The starting design was a 124-residue nanobody (VHH) modelled against L-rhamnose mutarotase, with its CDR loops spread over a helical stretch of the target and the loop that follows it.

Target sequence: MKRTGIYFEVRENKREAYIQAHENIWPEMREVLNEAGIRNYSIWNLGRKLFAYYETDDEERMQAVLDSSKVYADWRERMEEFVYIEETAGRKEWPMELVFFNQGEEKEVL

Starting nanobody: QVQLQESGGGLVQPGGSLRLSCAASGRISDNADMGWFRQAPGKGREFVASIRLRSGRTDYTDSVKGRFTISRDNAKNTMYLQMNNLKPEDTATYYCARIGTMVWGRTEEGVTHWGQGTQVTVSS

Backbone model:
């Protein structure tokens, strides 16, 4: 299980549109994430700051599914409107270091 | 499986130019990003430039803006880094990289495939 955290930023005046786009995520895009084996994917926002977290067991499969997906390509292109992906726009994407993880346990109800 | 091979490195005087090439074995999806990283002796590997293959959008680290240009020849499955006005600080091993994950741009943690590296030395 690989756990990945990424810091990135939303463009000026695009925060609400970014949030709404994810609230109305295409059903086909959810299917791509599931096929790619991307689990527990969450994105967190504070001001213009964004923090993504996801888990995967098989990065090669994830890469292969994402590489071949037109839905994913269209989704990435759509996201260019909302987030900084060019350095000259003033922000960088940074991998975050995982400092602590506690895998909780579900108690069985008898 | 993709293999990346760089070429075009060498010794050049300050103010000179070099053009690096990165040839890929096998097809690189248009969904992928490609980039260049470099490593000077005693330093970590740092981002230099990237290109999103689908849109052609480019990104550069501050220290190379206006001097380096990344490009791709779609017909030849080859990526280039044109390096102009080279400075001694540009001396490093340059690595071609494929970036094909959910990451956007500059992180080496998103690199899925590395080339073997080509040496660039800027010296009088």
């Amino acid at each position: 299980m690989k756990r990945t955290g990424i810091y990135f930023e939303v463009r000026e005046n695009k925060r609400e549109a970014y949030i709404q786009a994810h609230e109305n995520i295409w059903p086909e895009m959810r299917e791509v994430l599931n096929e790619a084996g991307i689990r527990n994917y969450s994105i967190w926002n504070l001001g213009r700051k964004l923090f993504a977290y996801y888990e995967t067991d098989d990065e090669e499969r994830m890469q292969a599914v994402l590489d071949s997906s037109k839905v994913y390509a269209d989704w990435r292109e759509r996201m260019e409107e909302f987030v900084y992906i060019e350095e000259t726009a003033g922000r960088k994407e940074w991998p975050m270091e995982l400092v602590f993880f506690n895998q909780g346990e579900e108690k069985e109800v008898l | 499986q993709v293999q990346l091979q760089e070429s075009g490195g060498g010794l050049v005087q300050p103010g000179g130019s070099l053009r690096l090439s990165c040839a890929a074995s096998g097809r690189i999806s248009d969904n992928a990003d490609m980039g260049w990283f470099r490593q000077a002796p005693g330093k970590g590997r740092e981002f230099v430039a990237s290109i999103r293959l689908r849109s052609g959008r480019t990104d550069y680290t501050d220290s190379v803006k206006g001097r380096f240009t990344i490009s791709r020849d779609n017909a030849k499955n080859t990526m280039y880094l044109q390096m102009n006005n080279l400075k001694p600080e540009d001396t490093a091993t340059y690595y071609c990289a494929r970036i094909g994950t959910m990451v956007w741009g500059r992180t080496e943690e998103g690199v899925t495939h590395w080339g073997q590296g080509t040496q660039v030395t800027v010296s009088s």

Residues are numbered sequentially along each chain, not by an antibody scheme. In CDR1, S29 and N31 hydrogen-bonded to the target's backbone around D67, and D33 paired with target R76. CDR2 presented R52, R54 and R57 to the target's acidic D74, E77, E80 and E86. In CDR3, M102 lay among target I38, Y41, Y54 and L66, and W104 against target R76, M79, I85 and E93. All structures and changes in binding described here were computed, not measured. Each variant was made from the best design so far, the incumbent, and compared with it.

The first variant combined N31→S, R54→H, G105→A and E109→D, and was a poorer predicted binder than the start. It could not be placed reliably on the target, so its contacts were unknown. Shortening N31 may have cost hydrogen bonds to the backbone of target L66, D67 and S69, and histidine would be a weak substitute for R54's salt bridges to target D74 and E77, but neither effect was isolated.

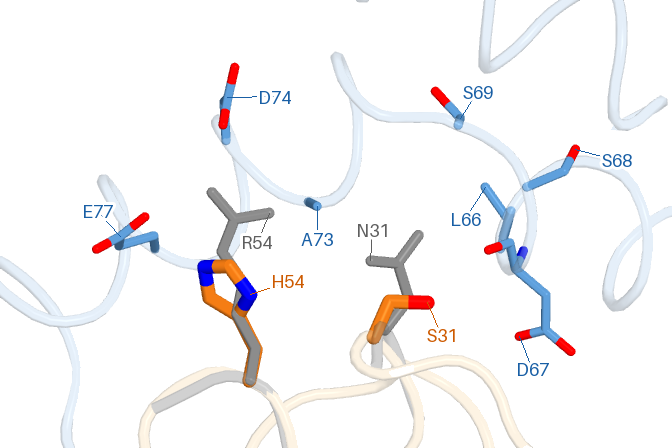
N31→S and R54→H laid onto the starting pose near target D67, D74 and E77, with old side chains gray, new ones orange and target residues blue. Dashes in these pictures mark polar contacts in a single prediction; the description keeps to bonds found in a majority of the models.

R52→D, made alone, was predicted to weaken binding. The arginine had formed a salt bridge with target E80 despite lying near the positive R76. The variant gave no dependable pose, but repulsion from E80 plausibly outweighed any attraction between the new aspartate and R76.

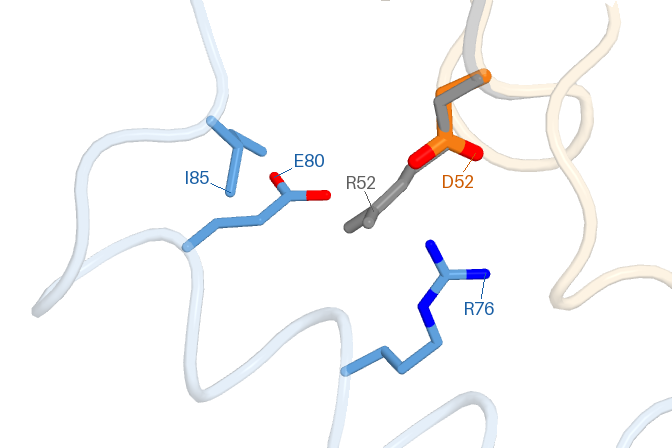
R52→D laid onto the starting pose, beside target R76, E80 and I85.

With T101→H in CDR3, predicted affinity was much higher, and the variant became the incumbent. Threonine had offered only a backbone hydrogen bond to target Q63. Histidine kept it, packed against target Q63, L66, D67 and Y72, and hydrogen-bonded to D67. A ring that can both pack and make polar contacts seemed to suit this helical surface, even though binder W104 lost its contacts with target I85 and E93.

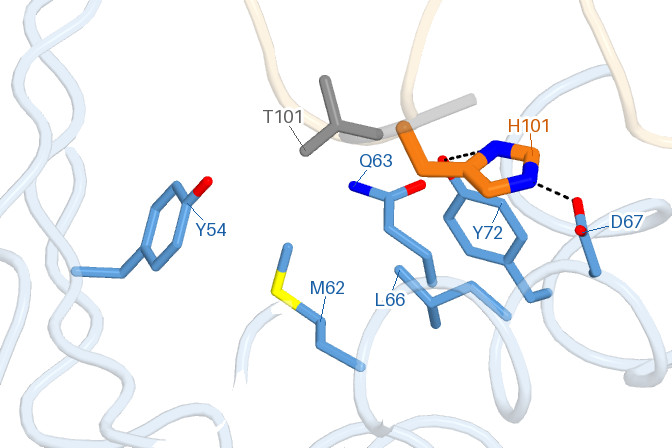
T101→H among target Q63, L66, D67 and Y72.

H101→S ranked far lower than the new incumbent and yielded no trustworthy pose. Serine can hydrogen-bond but is too small to span target Q63, L66, D67 and Y72, which suggested that polarity alone did not account for the histidine's value.

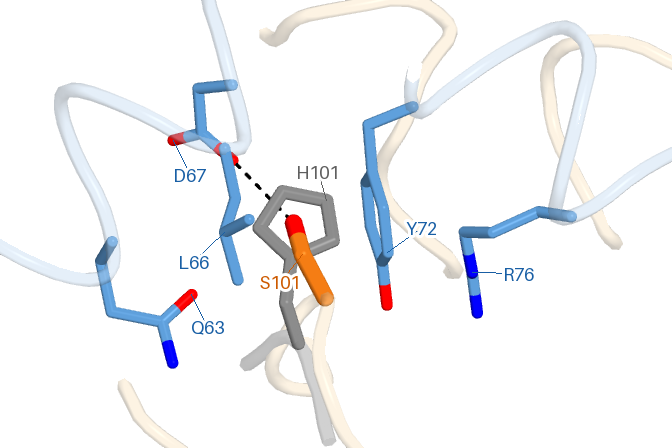
H101→S with target Q63, L66, D67, Y72 and R76.

The combination of S29→Y, D33→E, R98→D and H101→I was predicted to bind much worse. Its position on the target was uncertain. Besides removing the histidine ring, it turned R98, a salt-bridge partner of target D67, into a like charge. Either could have done harm, as could the CDR1 mutations.

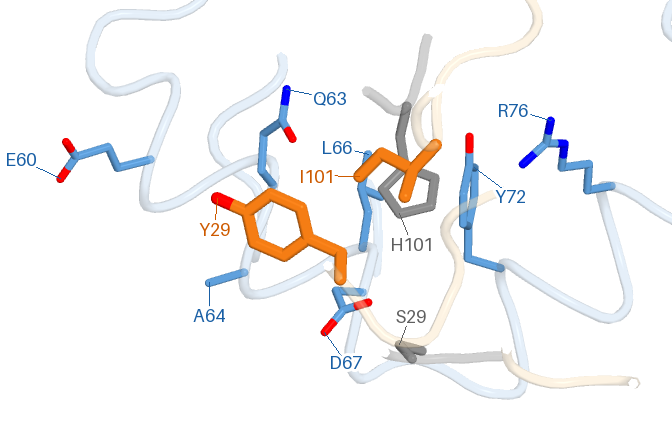
H101→I and S29→Y near target Q63, L66, D67 and Y72.

A variant carrying N31→S, D33→M, R57→Y and R106→K was a much poorer predicted binder. S31 rested on target A73 without the asparagine's backbone hydrogen bonds, and M33 gave up the salt bridge to target R76. Y57 exchanged a salt bridge with target E80 for hydrogen bonds to the backbone of E86, E87 and T88, while K106 only grazed the target. The new loop contacts apparently did not cover the losses.

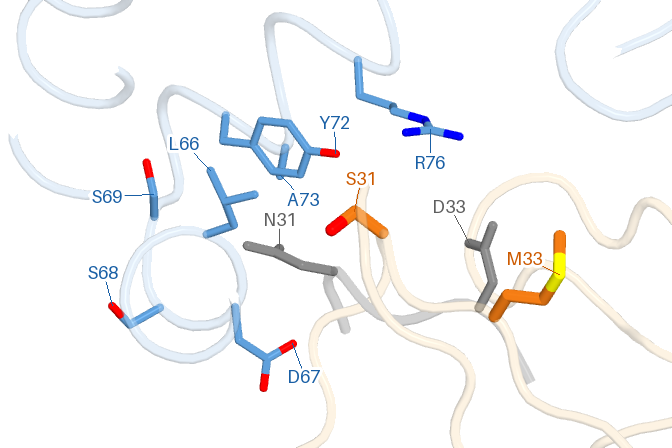
N31→S and D33→M facing target D67, S69, A73 and R76.

Together, D59→W and T112→I were predicted to strengthen binding, and both were carried forward. D59 had sat against target E86, acid beside acid. Tryptophan removed that charge, extended the packing to target I85 and hydrogen-bonded to the backbone of E86. I112 touched target Q63 just as threonine had. The contacts pointed to position 59 as the likelier source of the gain, though the two mutations were not separated.

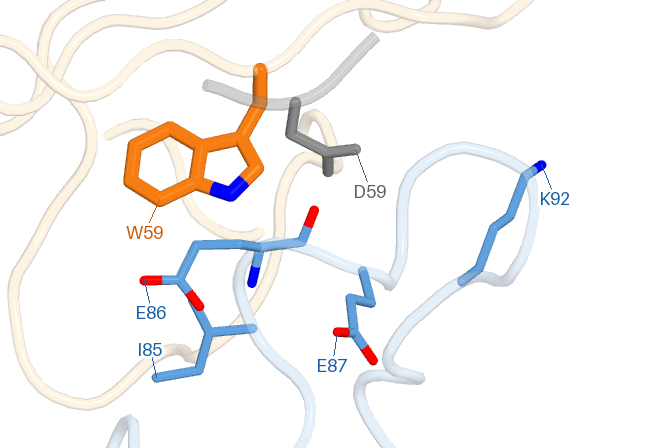
D59→W beside target I85, E86 and E87.

The next variant, with R54→K, W59→R, R106→M and T107→M, ranked higher and took over as incumbent. Positions 106 and 107 had only skimmed the target. Now M106 lay on target I85 and E87 with a backbone hydrogen bond to E93, and M107 reached target I6, E93, W94 and P95. R59 stayed against target I85 and added a salt bridge to E80. K54 lost the bridge to target D74, while binder R52 and R57 gained bridges to E77. Broader CDR3 packing and better charge pairing may both have contributed.

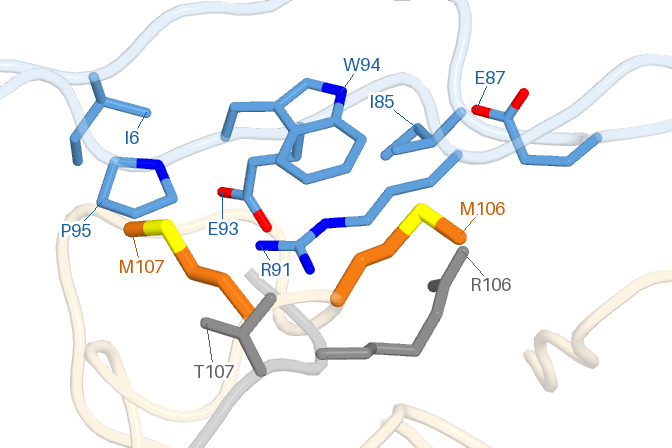
R106→M and T107→M against target I6, I85, E87, E93, W94 and P95.

G100→W lowered predicted affinity sharply. The glycine had made only glancing contact with target Q63, and no reliable pose emerged for the variant. There may have been no room for an indole next to binder H101, or the loop may have needed glycine's backbone freedom.

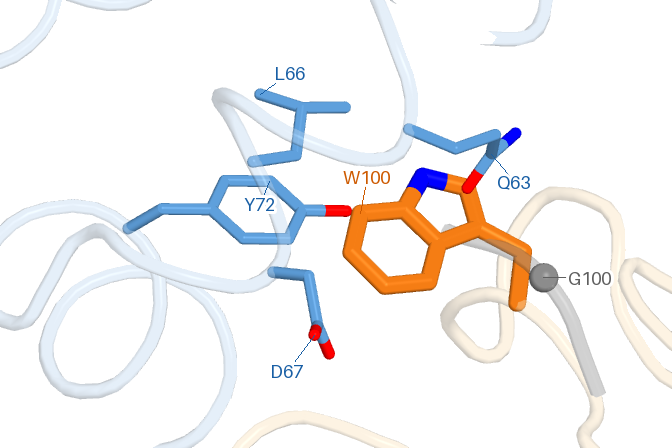
G100→W near target Q63, L66, D67 and Y72.

N31→Y, R52→N, R59→Y and I112→V made a far poorer predicted binder. Y31 lay along target S68, S69, K70 and A73 but lacked the asparagine's hydrogen bonds. N52 and Y59 scarcely reached the target, giving up the arginines' salt bridges to the E77 and E80 patch, while V112 still met target Q63. Binder K54 picked up bridges to target D74 and E77, evidently too little to compensate.

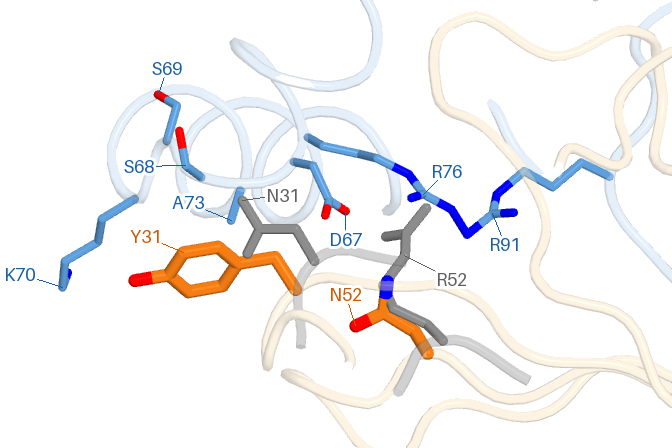
N31→Y and R52→N with target S68, S69, K70, A73 and R76.

Predicted binding was much weaker with R52→K, M102→F, W104→M and M107→T. K52 held target E80 but not E77. F102 occupied much the same hydrophobic pocket as methionine had. M104, however, left the tryptophan's site on target F8, M79, V83 and I85 for the surface that M107 had covered, and T107 retained only target P95. Vacating the tryptophan's site was a plausible cause, though not an isolated one.

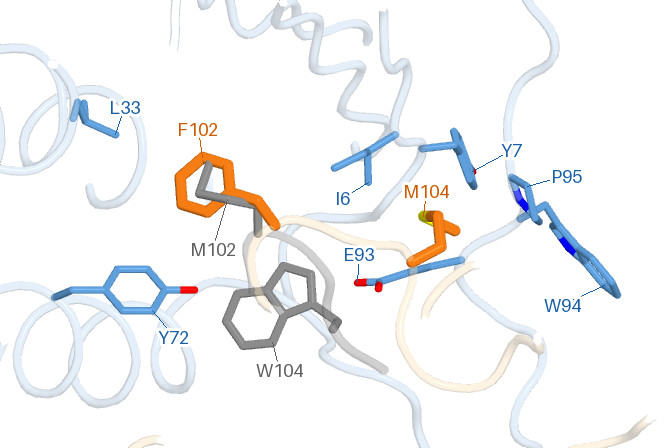
M102→F and W104→M among target I6, L33, Y72, E93, W94 and P95.

On its own, E109→V ranked far below the incumbent. Both side chains rested on target P95, so the local contact did not explain the drop. Elsewhere, binder W104 lost target V83, M106 lost its backbone bond to target E93, and M107 lost target I6, hinting that the glutamate helped hold CDR3 in shape.

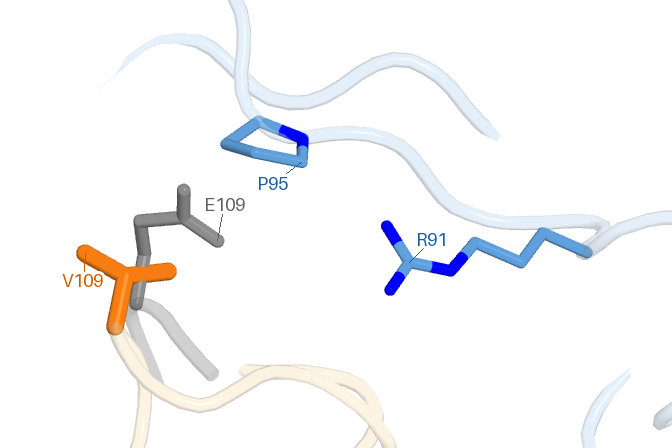
E109→V beside target R91 and P95.

S29→D with R52→K was predicted to bind worse. D29 replaced a hydrogen bond to the backbone of target D67 with a negative charge close to that same acid. K52 again bridged to target E80 without E77, and the salt bridge from binder D33 to target R76 disappeared. Either mutation could have been responsible.

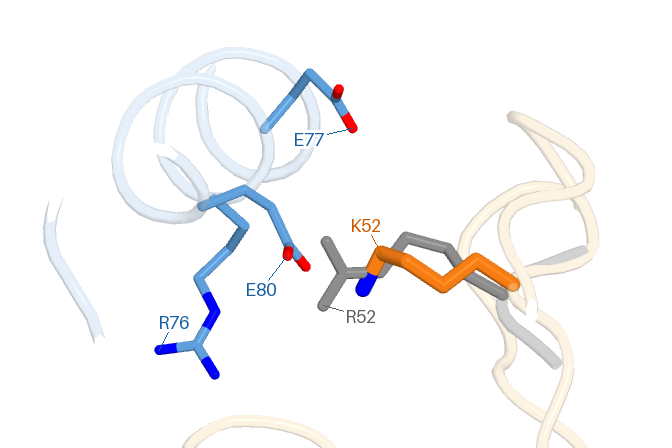
R52→K facing target R76, E77 and E80.

Pairing S29→D with R59→K gave a much lower predicted affinity. D29 showed the same unfavorable approach to target D67, whereas K59 reproduced the arginine's salt bridge to target E80 and its packing on I85. The visible defect was at position 29, but the contacts did not explain why this pair fell further than the previous one.

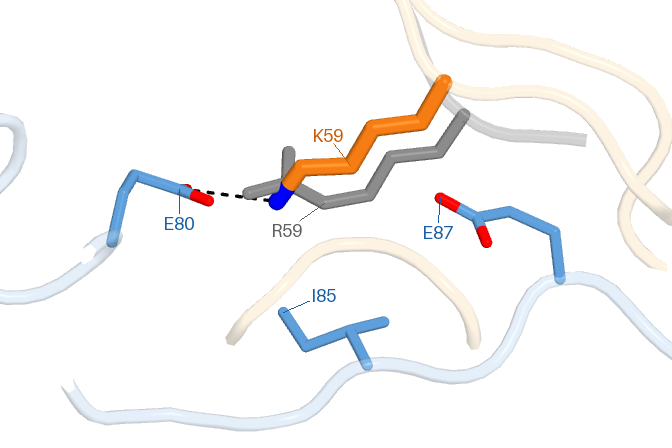
R59→K with target E80, I85 and E87.

The variant with N31→K and R57→N ranked lower. K31 leaned on target S69 and A73 without bonding to the backbone, and N57 made a neutral hydrogen bond to target E80 where arginine had bridged both E77 and E80. As with serine and tyrosine, lysine at 31 failed to reproduce the bonds of the short amide, although its share of the decline was unknown.

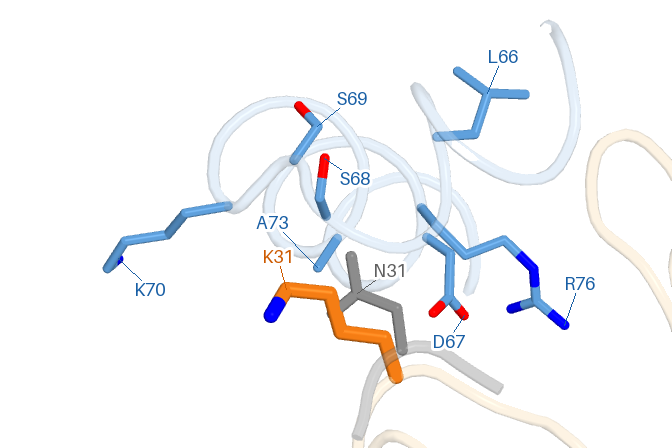
N31→K near target L66, D67, S69 and A73.

R59→S alone was predicted to weaken binding greatly. Serine hardly reached target I85 and made no salt bridge to E80. Binder R52 and R57 also lost their bridges to target E77, so the long side chain at 59 may have helped position the neighboring arginines as well as making its own contacts.

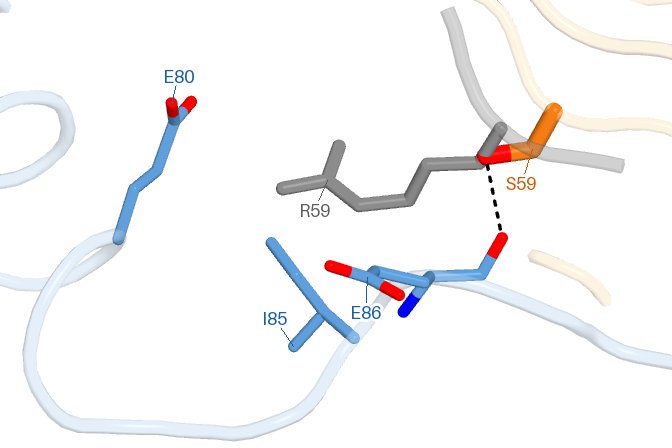
R59→S beside target E80, I85 and E86.

K54→R, R57→F, M106→L and I112→Y produced a poorer predicted binder. R54 recovered its salt bridges to target D74 and E77, but F57 could only pack against target E80 and I85, and binder R59 switched its bridge from target E80 to E93. The branched L106 lost the methionine's hold on target I85 and E87, while Y112 stayed on target Q63. Whatever position 54 regained appeared to be outweighed.

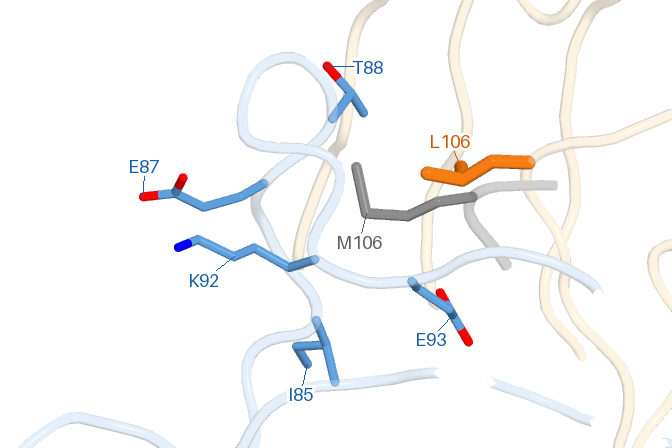
M106→L with target I85, E87 and E93.

With G100→R, the design was predicted to bind far worse. The arginine formed a salt bridge with target E59 but also came close to the positive K2. Binder M106 lost its backbone bond to target E93, and M107 its contact with target I6. Taken with the tryptophan result, this suggested that a large side chain at 100 disturbed CDR3.

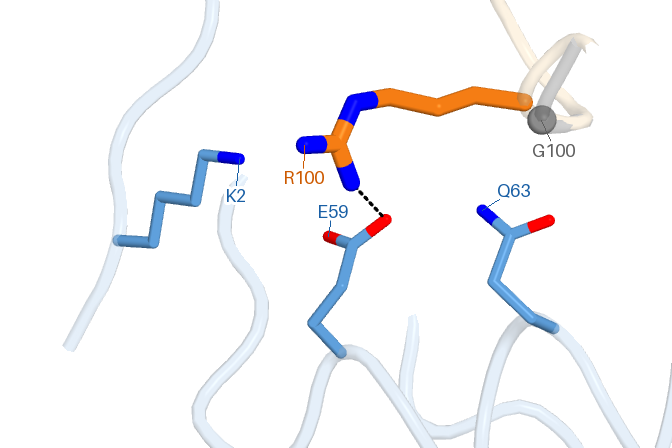
G100→R near target K2, E59 and Q63.

I112→R ranked much lower. It kept the contact with target Q63 and added a salt bridge to E60, yet binder W104 came away from target M79, and M106 and M107 suffered the same losses as with G100→R. A new charge pair at the edge seemed to come at the expense of CDR3's seating.

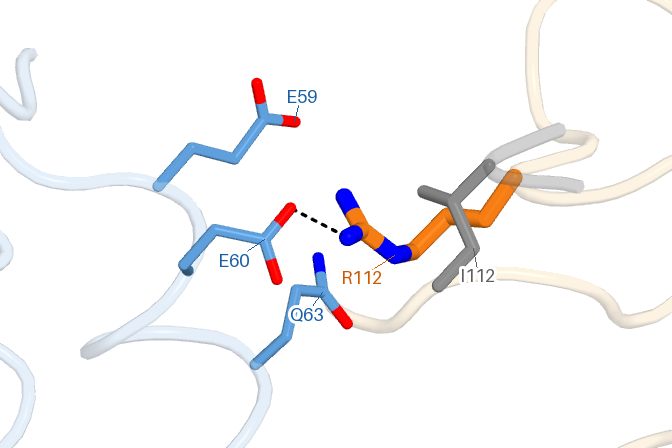
I112→R beside target E59, E60 and Q63.

The best design overall carried R54→K, D59→R, T101→H, R106→M, T107→M and T112→I relative to the start. It was a far better predicted binder than the starting nanobody, and its interface was modelled with confidence.

Final nanobody: QVQLQESGGGLVQPGGSLRLSCAASGRISDNADMGWFRQAPGKGREFVASIRLKSGRTRYTDSVKGRFTISRDNAKNTMYLQMNNLKPEDTATYYCARIGHMVWGMMEEGVIHWGQGTQVTVSS

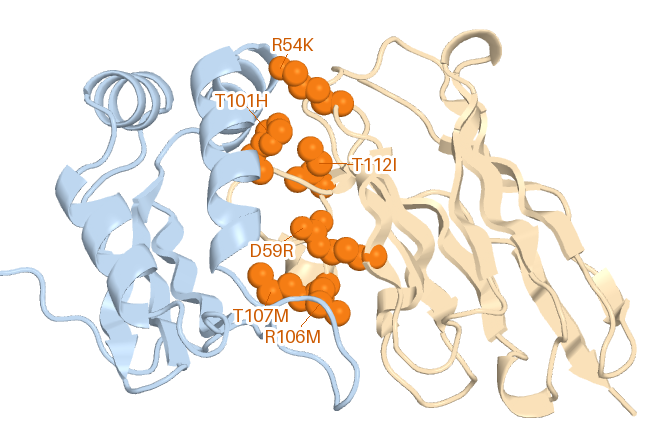
The final complex, with the target pale blue, the binder pale orange and side chains that differ from the start as orange spheres.

The predictions favored a CDR3 that packed broadly on this target. Histidine at 101, against target Q63, L66, D67 and Y72, was the only gain traced to a single mutation. Around it, the best design had M102 in the pocket lined by target I38, Y41, Y54 and L66, the large aromatic W104 on target F8, M79, V83 and I85, and flexible methionines at 106 and 107 along the target loop from I85 to P95. In CDR2, the predictions favored arginines at 52, 57 and 59 facing the target's E77 and E80 patch. In CDR1, they favored the small, neutral S29 and N31 bonding to the backbone around target D67, with D33 opposite target R76. Support for most of these positions came from grouped mutations and was less direct than for 52, 59 and 101.

The predictions disfavored acids near target D67 or E80, serine at binder positions 59 or 101, bulk in place of G100, and valine in place of E109. New salt bridges to target E59 or E60 were no bargain either, since both came with lost CDR3 contacts and much lower predicted affinity.